The target is an iron chaperone from an unclassified Chryseobacterium, possibly just one domain of it.

Target sequence: MGYQMPAFRYRGKPLVYFAGYKKHIGFYPGAEGIRTFETDFKERKYKFSKGAVQFPIHENLPLDLIIKIILFRAQEI

Starting nanobody, numbered sequentially along the chain: QVQLVESGGGSAQPGGSLRLSCAVSGSTSYIVFMGWFRQAPGKQRELVARIRVRRGSTNYADSVKGRFTISRDNGWNTVYLQSNSLKPEDSAVYYCNVEILNLDLLEIYDYWGQGTQVTVSS

Predicted structure:
Amino acid sequence: MGYQMPAFRYRGKPLVYFAGYKKHIGFYPGAEGIRTFETDFKERKYKFSKGAVQFPIHENLPLDLIIKIILFRAQEI
Amino acid sequence: QVQLVESGGGSAQPGGSLRLSCAVSGSTSYIVFMGWFRQAPGKQRELVARIRVRRGSTNYADSVKGRFTISRDNGWNTVYLQSNSLKPEDSAVYYCNVEILNLDLLEIYDYWGQGTQVTVSS
Repeated sequence: MGYQMPAFRYRGKPLVYFAGYKKHIGFYPGAEGIRTFETDFKERKYKFSKGAVQFPIHENLPLDLIIKIILFRAQEI
Repeated sequence: QVQLVESGGGSAQPGGSLRLSCAVSGSTSYIVFMGWFRQAPGKQRELVARIRVRRGSTNYADSVKGRFTISRDNGWNTVYLQSNSLKPEDSAVYYCNVEILNLDLLEIYDYWGQGTQVTVSS
């Protein structure tokens, strides 16, 4: 477990969450959060699935991209 | 730091119009919602109109639909409420509100203006 951030919330409900693993941080913004930003993940060569994207632990977190995804998720509600 | 300043309130006759403005200063990069609420004496504060700043979609209280229009400028520095066909029941203090992603709180946080009085004569 390298780096851990708690869930970002809106009105007490989680919008996104993170999980720490040995070599990466898992980011879980929901299926639409992954699909909508799929091109950004491909450009940065992140591994991703329908509900998760992996950020390598030895790289800086892509804070600008993460914030964009959180703002996208907030406006779905 | 975020500050909200309302203007455009005042007195109107029934059937009249007022245009409310709210100037937002400080960091606007993480604004999610902009909106207007109102509170009449003895009543709870209620939503009047709200806009999702990036999507542009709007939500209105049933009592103002078709009469009030919310909008914002391209830079999200000002939100407006065009209030037409005013009724005495619209009399209230109107509050500007923004909801902003706050990284320190890990949450979307509300900011409120000081309020501007709208009085529609009966």

All structures and binding outcomes here were predicted by computer, and none was measured.

## Step 1: R54K+L106M

R54K+L106M left predicted binding essentially unchanged from the start. In CDR2, lysine kept the arginine's packing against target Q75 but lost its backbone hydrogen bond there and its contact with L71. In CDR3, methionine preserved the leucine's contacts with target P6, F8 and R9 while also reaching A7 and F18. Gain and loss may have cancelled, and the starting design remained the current lead.

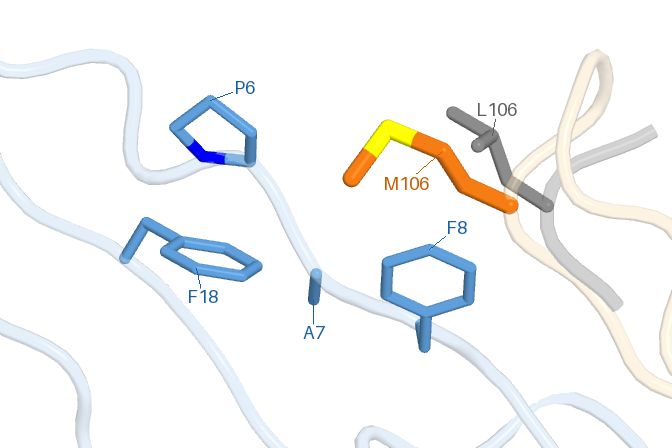
L106M beside target P6, A7, F8 and F18, with the old side chain gray, the new one orange and target residues blue. Dashes in these pictures mark polar contacts in a single prediction; the text goes by what most predictions agree on, which may be fewer bonds.

## Step 2: F33W+L106E

With F33W+L106E, the nanobody was less likely to bind, by the model, and the pair was dropped. The complex was too uncertain to read new contacts. F33 had rested against target Y10, where tryptophan may be too bulky, while glutamate would put a charge against the nonpolar P6 and F8.

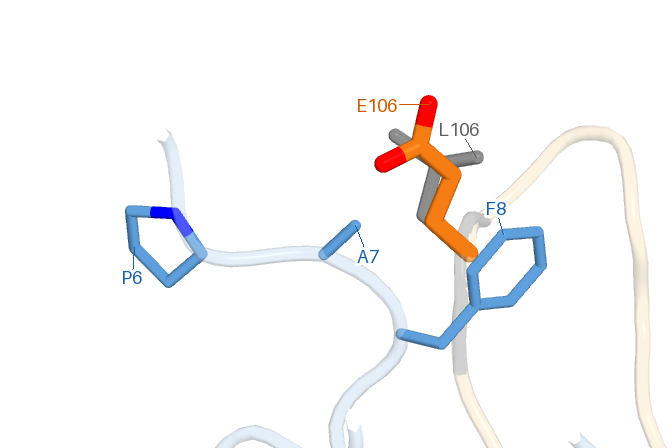
L106E with target P6, A7 and F8.

## Step 3: Y30N+E99K+L106R

Y30N+E99K+L106R was expected to reduce affinity and was not kept. No reliable pose emerged. The mutations removed an aromatic ring from target I67, reversed the charge that had paired with target R11, and again placed a charged group by P6 and F8. Any of these could have contributed.

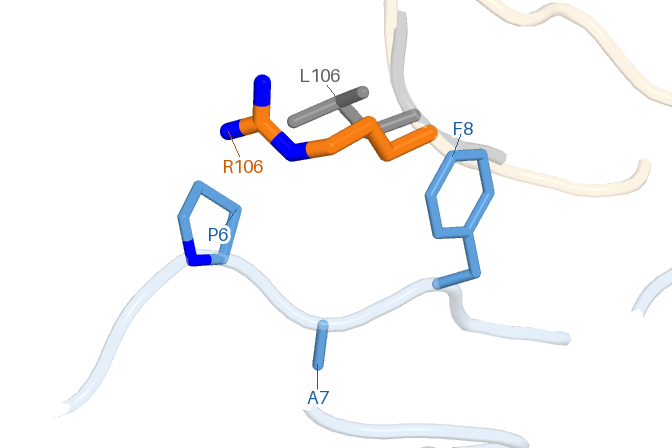
L106R with target P6, A7 and F8.

## Step 4: R50W+R55Q

The model made R50W+R55Q far less likely to bind, so the current lead stood. R50 had hydrogen-bonded to target Y10, and R55 had lain along Q75 and E76. Losing both long, flexible cations may have loosened CDR2, though the variant had no dependable placement to confirm this.

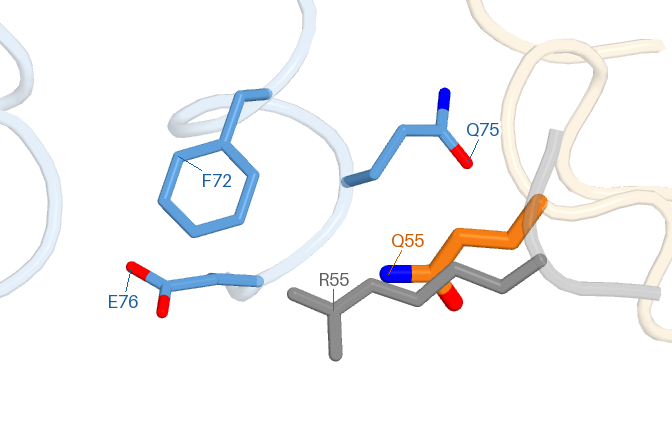
R55Q near target F72, Q75 and E76.

## Step 5: E99K+L106M

E99K+L106M was expected to enhance affinity and became the current lead. Like the glutamate, K99 packed on and hydrogen-bonded to target Y10, but it traded a salt bridge with R11 for a nearby like charge, hardly an obvious gain. M106 added contact with target A7.

The surroundings also rearranged. Binder D110 gained a hydrogen bond to Y10, while binder R50 lost its own and left the repulsive neighborhood of R11. Binder F33 shifted from Y10 to target Q75, to which V32 gained a backbone hydrogen bond. This reorganization may explain the benefit, though neither mutation was tested alone.

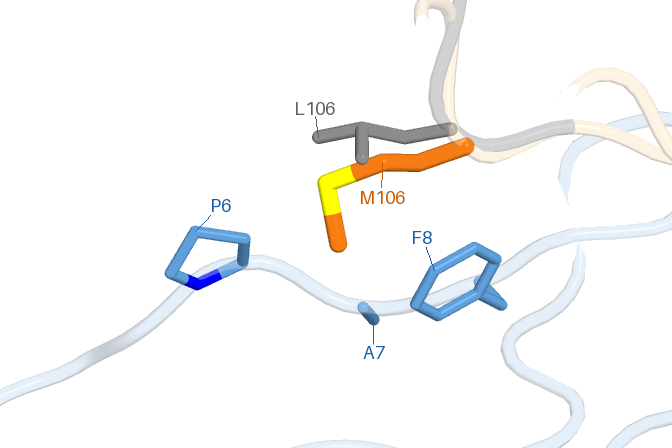
L106M against target P6, A7 and F8.

## Step 6: R55Q+L101R+D110E

Predicted affinity fell sharply with R55Q+L101R+D110E, and the variant, which the model could not place with confidence, was discarded. L101 had sat against target F8, I70 and L71, a greasy patch ill suited to arginine. Glutamine also forfeited R55's salt bridge to target E76, and lengthening D110 may have disturbed its bonds to Y10 and R11.

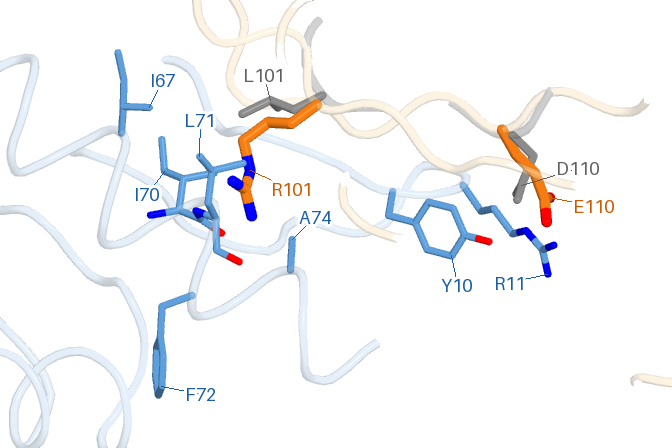
L101R and D110E, laid onto the earlier design's pose, with target Y10, R11, I67, I70, L71, F72 and A74.

## Step 7: R50K+R52Y

R50K+R52Y made binding less likely, by the model, and was set aside. R50 had only grazed target I77, and lysine found no stable partner. Tyrosine still packed on target Q75 but lacked R52's hydrogen bond to its backbone. Binder V32 and F33 also lost interactions with Q75, which a new bond from K99 to the I77 backbone apparently did not offset.

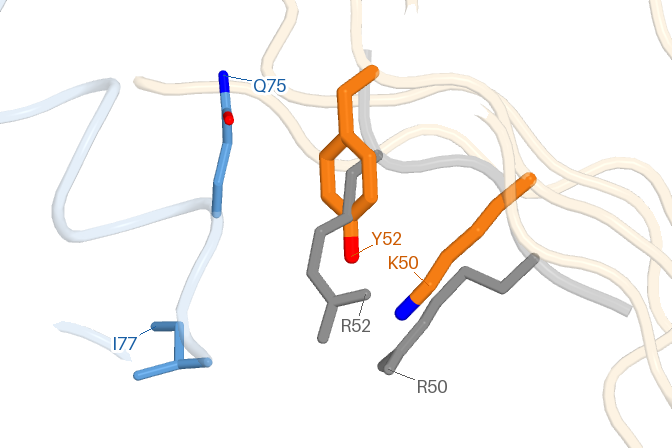
R52Y and R50K near target Q75 and I77.

## Step 8: R52F+R54L+D104A

R52F+R54L+D104A raised the expected affinity, and all three were carried forward. Phenylalanine behaved much as tyrosine had, keeping the packing on target Q75 without the hydrogen bond, with the same changes around it. Leucine moved position 54 from target L71 and Q75 onto K68 and F72, plausibly suiting that helix face better than a cation. Position 104 had no persistent contact before or after. L54 offered the most visible explanation, but its contribution was not isolated.

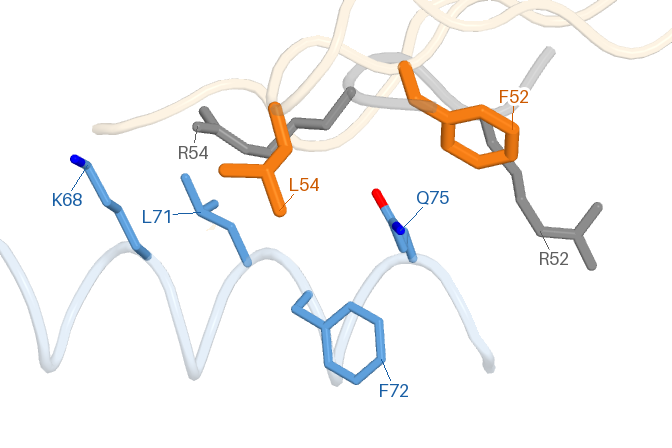
R54L and R52F with target K68, L71, F72 and Q75.

## Step 9: Y30P+I31F

For Y30P+I31F, the model predicted weaker binding, and the current lead was retained. Y30 had packed against target I67, whereas proline merely brushed I67 and L71. Phenylalanine at 31 made no more of L71 than isoleucine had, and binder K99 lost its bond to target I77. Proline probably covered too little of the helix and may have constrained CDR1.

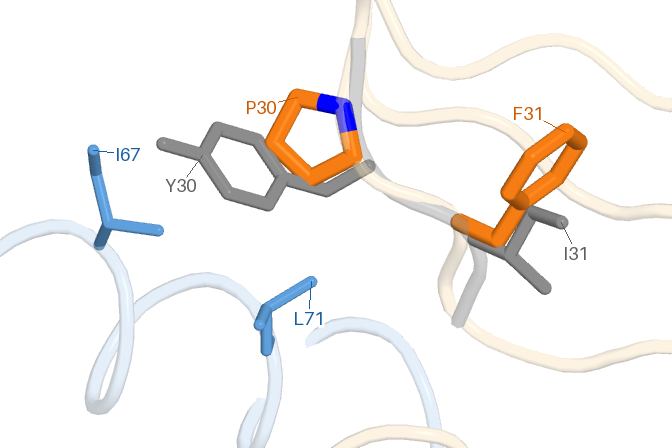
Y30P and I31F beside target I67 and L71.

## Step 10: S29K+F33I+I108V

S29K+F33I+I108V was less likely to bind, by the model, and went no further. Position 29 stayed clear of the target, and I33 gained packing on Q75 where F33 now had none. Valine kept I108's backbone pairing with target R9 and its packing on Y10 but no longer reached A74, suggesting that one carbon mattered. Binder L54 gained a backbone bond to Q75, while K99 lost its bond to I77.

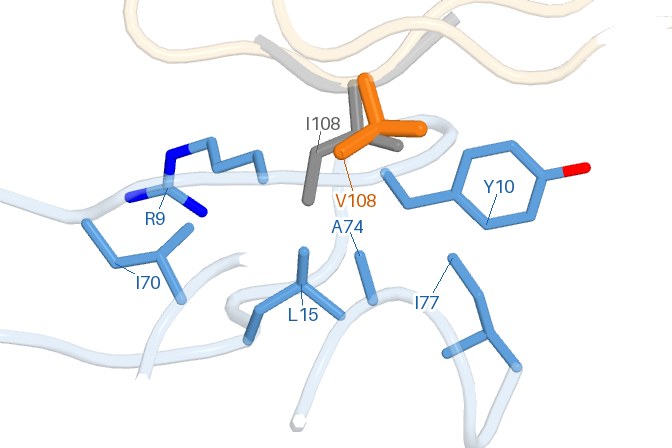
I108V among target R9, Y10, L15, I70, A74 and I77.

## Step 11: V32N+L101F+L103Y

V32N+L101F+L103Y was expected to reduce affinity greatly and was rejected. The model offered no trustworthy complex. Asparagine put a polar group where valine had fitted against target A74 and Q75. Two rings replaced the leucines covering target F8, I67, I70 and L71, perhaps crowding a surface better matched by aliphatic side chains.

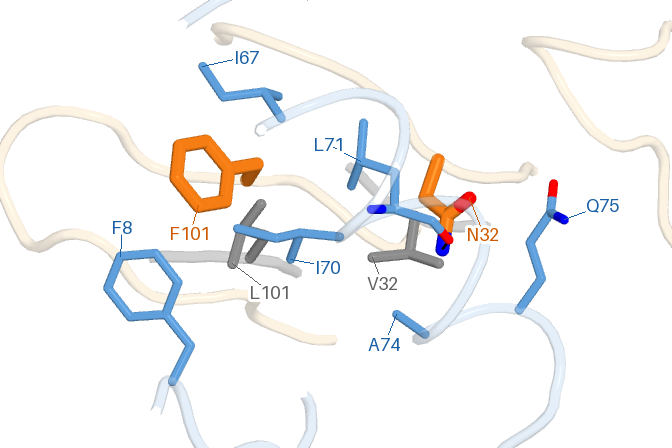
L101F and V32N with target F8, I67, I70, L71, A74 and Q75.

## Step 12: F52S+E107Q+D110E

After F52S+E107Q+D110E, modelled binding was far weaker, and the current lead stayed. With the pose unresolved, only the old contacts offered clues. Serine would cover little of target Q75, glutamine removed a negative charge beside target R9, and the longer acid at 110 may have fitted Y10 and R11 poorly.

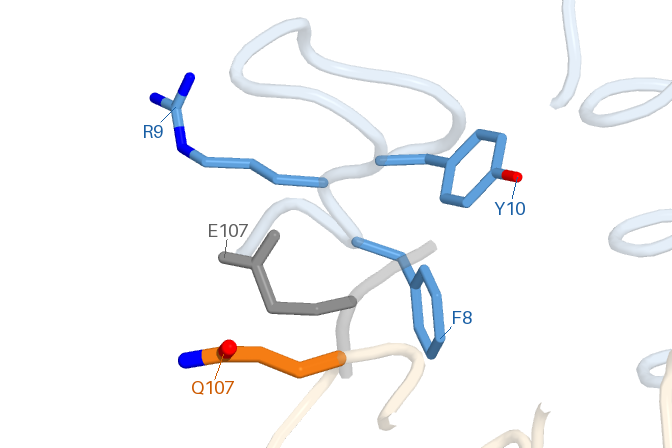
E107Q beside target F8, R9 and Y10.

## Step 13: S29K+F33I+F52R

S29K+F33I+F52R was more likely to bind, by the model, and took over as the current lead. The restored R52 again hydrogen-bonded to the backbone of target Q75, I33 packed on I77, and K29 remained uninvolved. Binder V32 and V53 gained backbone bonds to Q75, and R50 replaced K99 in bonding to the I77 backbone.

The same CDR1 pair had appeared in step 10, so the difference between those variants lay in restoring R52, keeping I108, or both.

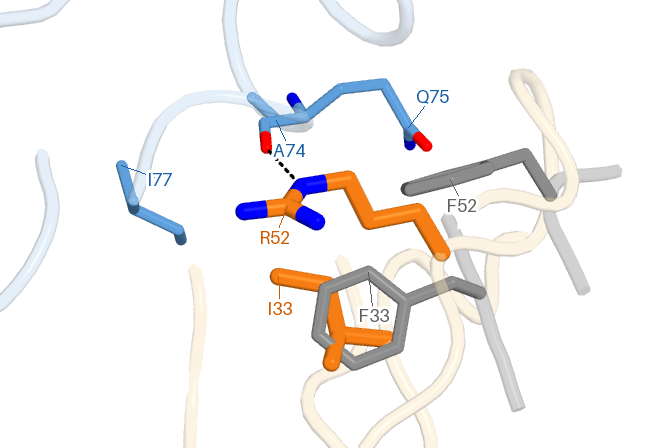
F52R and F33I with target A74, Q75 and I77.

## Step 14: K99Q+M106Y+I108Y

A large drop in expected affinity followed K99Q+M106Y+I108Y, which was not adopted. Its binding mode was uncertain. M106 and I108 had both paired with the backbone of target R9, and I108 was tucked among Y10, A74 and I77, so bulky tyrosines may have pried the strands apart. Glutamine also shortened the side chain that had spanned Y10 and I77.

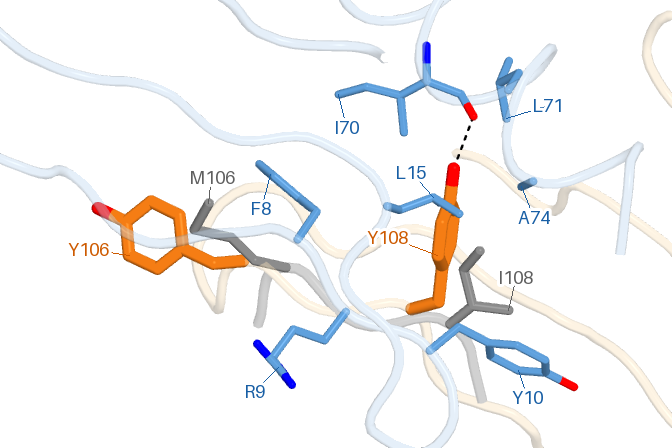
I108Y and M106Y with target F8, R9, Y10, L15, I70, L71 and A74.

## Step 15: V53H+R55N+M106I

V53H+R55N+M106I was much less likely to bind, by the model, and was abandoned. Both CDR2 positions lost their hold on target Q75, and binder V32 stopped packing against it. Isoleucine retained only target F8, giving up P6, A7 and the backbone pairing with R9. Branching next to the backbone may fit worse here than leucine or methionine.

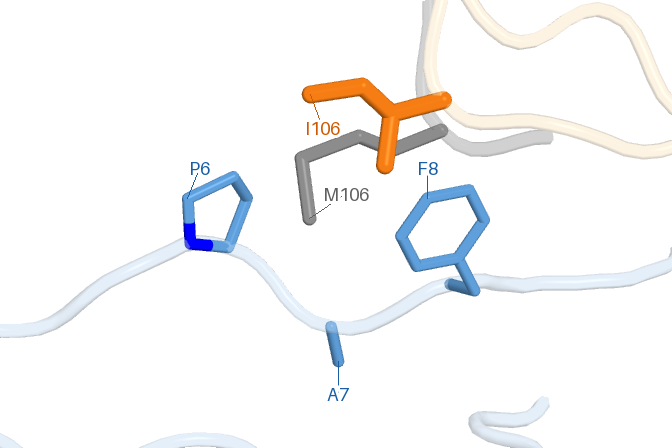
M106I beside target P6, A7 and F8.

## Step 16: E107S+I108Y

E107S+I108Y cut the predicted affinity steeply, leaving the current lead in place. No convincing docked structure resulted. E107 had packed along target R9 and hydrogen-bonded to the R11 backbone, a reach serine would lack. Tyrosine at 108 again may have been too large for the space between Y10, A74 and I77.

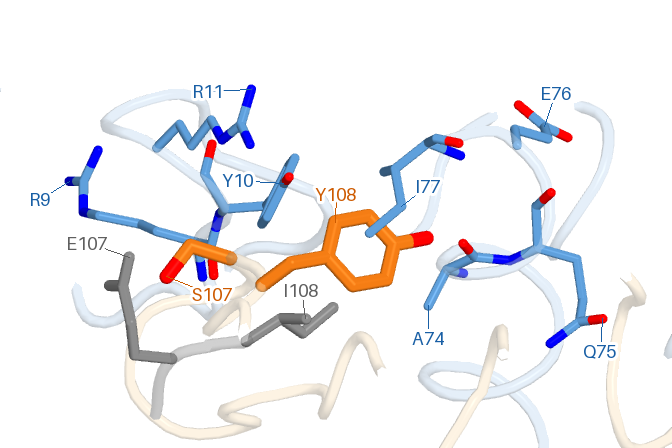
I108Y and E107S, laid onto the earlier design's pose, with target R9, Y10, R11, A74, Q75, E76 and I77.

## What the target wants

The best design came from step 13 and carried S29K+F33I+R54L+E99K+D104A+L106M. Its interface was modelled with confidence, and it was far more likely to bind than the start, by the model.

Final sequence: QVQLVESGGGSAQPGGSLRLSCAVSGSTKYIVIMGWFRQAPGKQRELVARIRVLRGSTNYADSVKGRFTISRDNGWNTVYLQSNSLKPEDSAVYYCNVKILNLALMEIYDYWGQGTQVTVSS

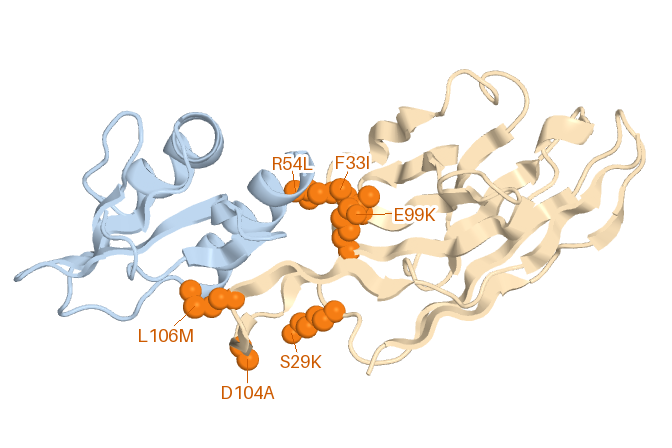
The final complex, with the target pale blue, the binder pale orange and side chains that differ from the start as orange spheres.

The predictions favor a CDR3 that pairs with the target's strand at R9 and covers the neighboring hydrophobic surface. That means leucines at binder 101 and 103 against target F8 and the I67 to L71 helix face, methionine or leucine at 106, and isoleucine at 108. Binder K99, E107 and D110 supply the polar contacts around target Y10 and R11, with the short acid at 110 making the salt bridge.

Along the target's final helix and its end, the model favors Y30, V32, I33 and L54 for packing. It also favors arginines at 50 and 52 to bond to the I77 and Q75 backbones, and R55 to lie against Q75.

The changes to avoid appear to be charges at 101 or 106, aromatic bulk at the CDR3 hydrophobic positions, and shorter side chains at 30, 55, 107 or 108. Because mutations always came in groups, each of these preferences remains an inference.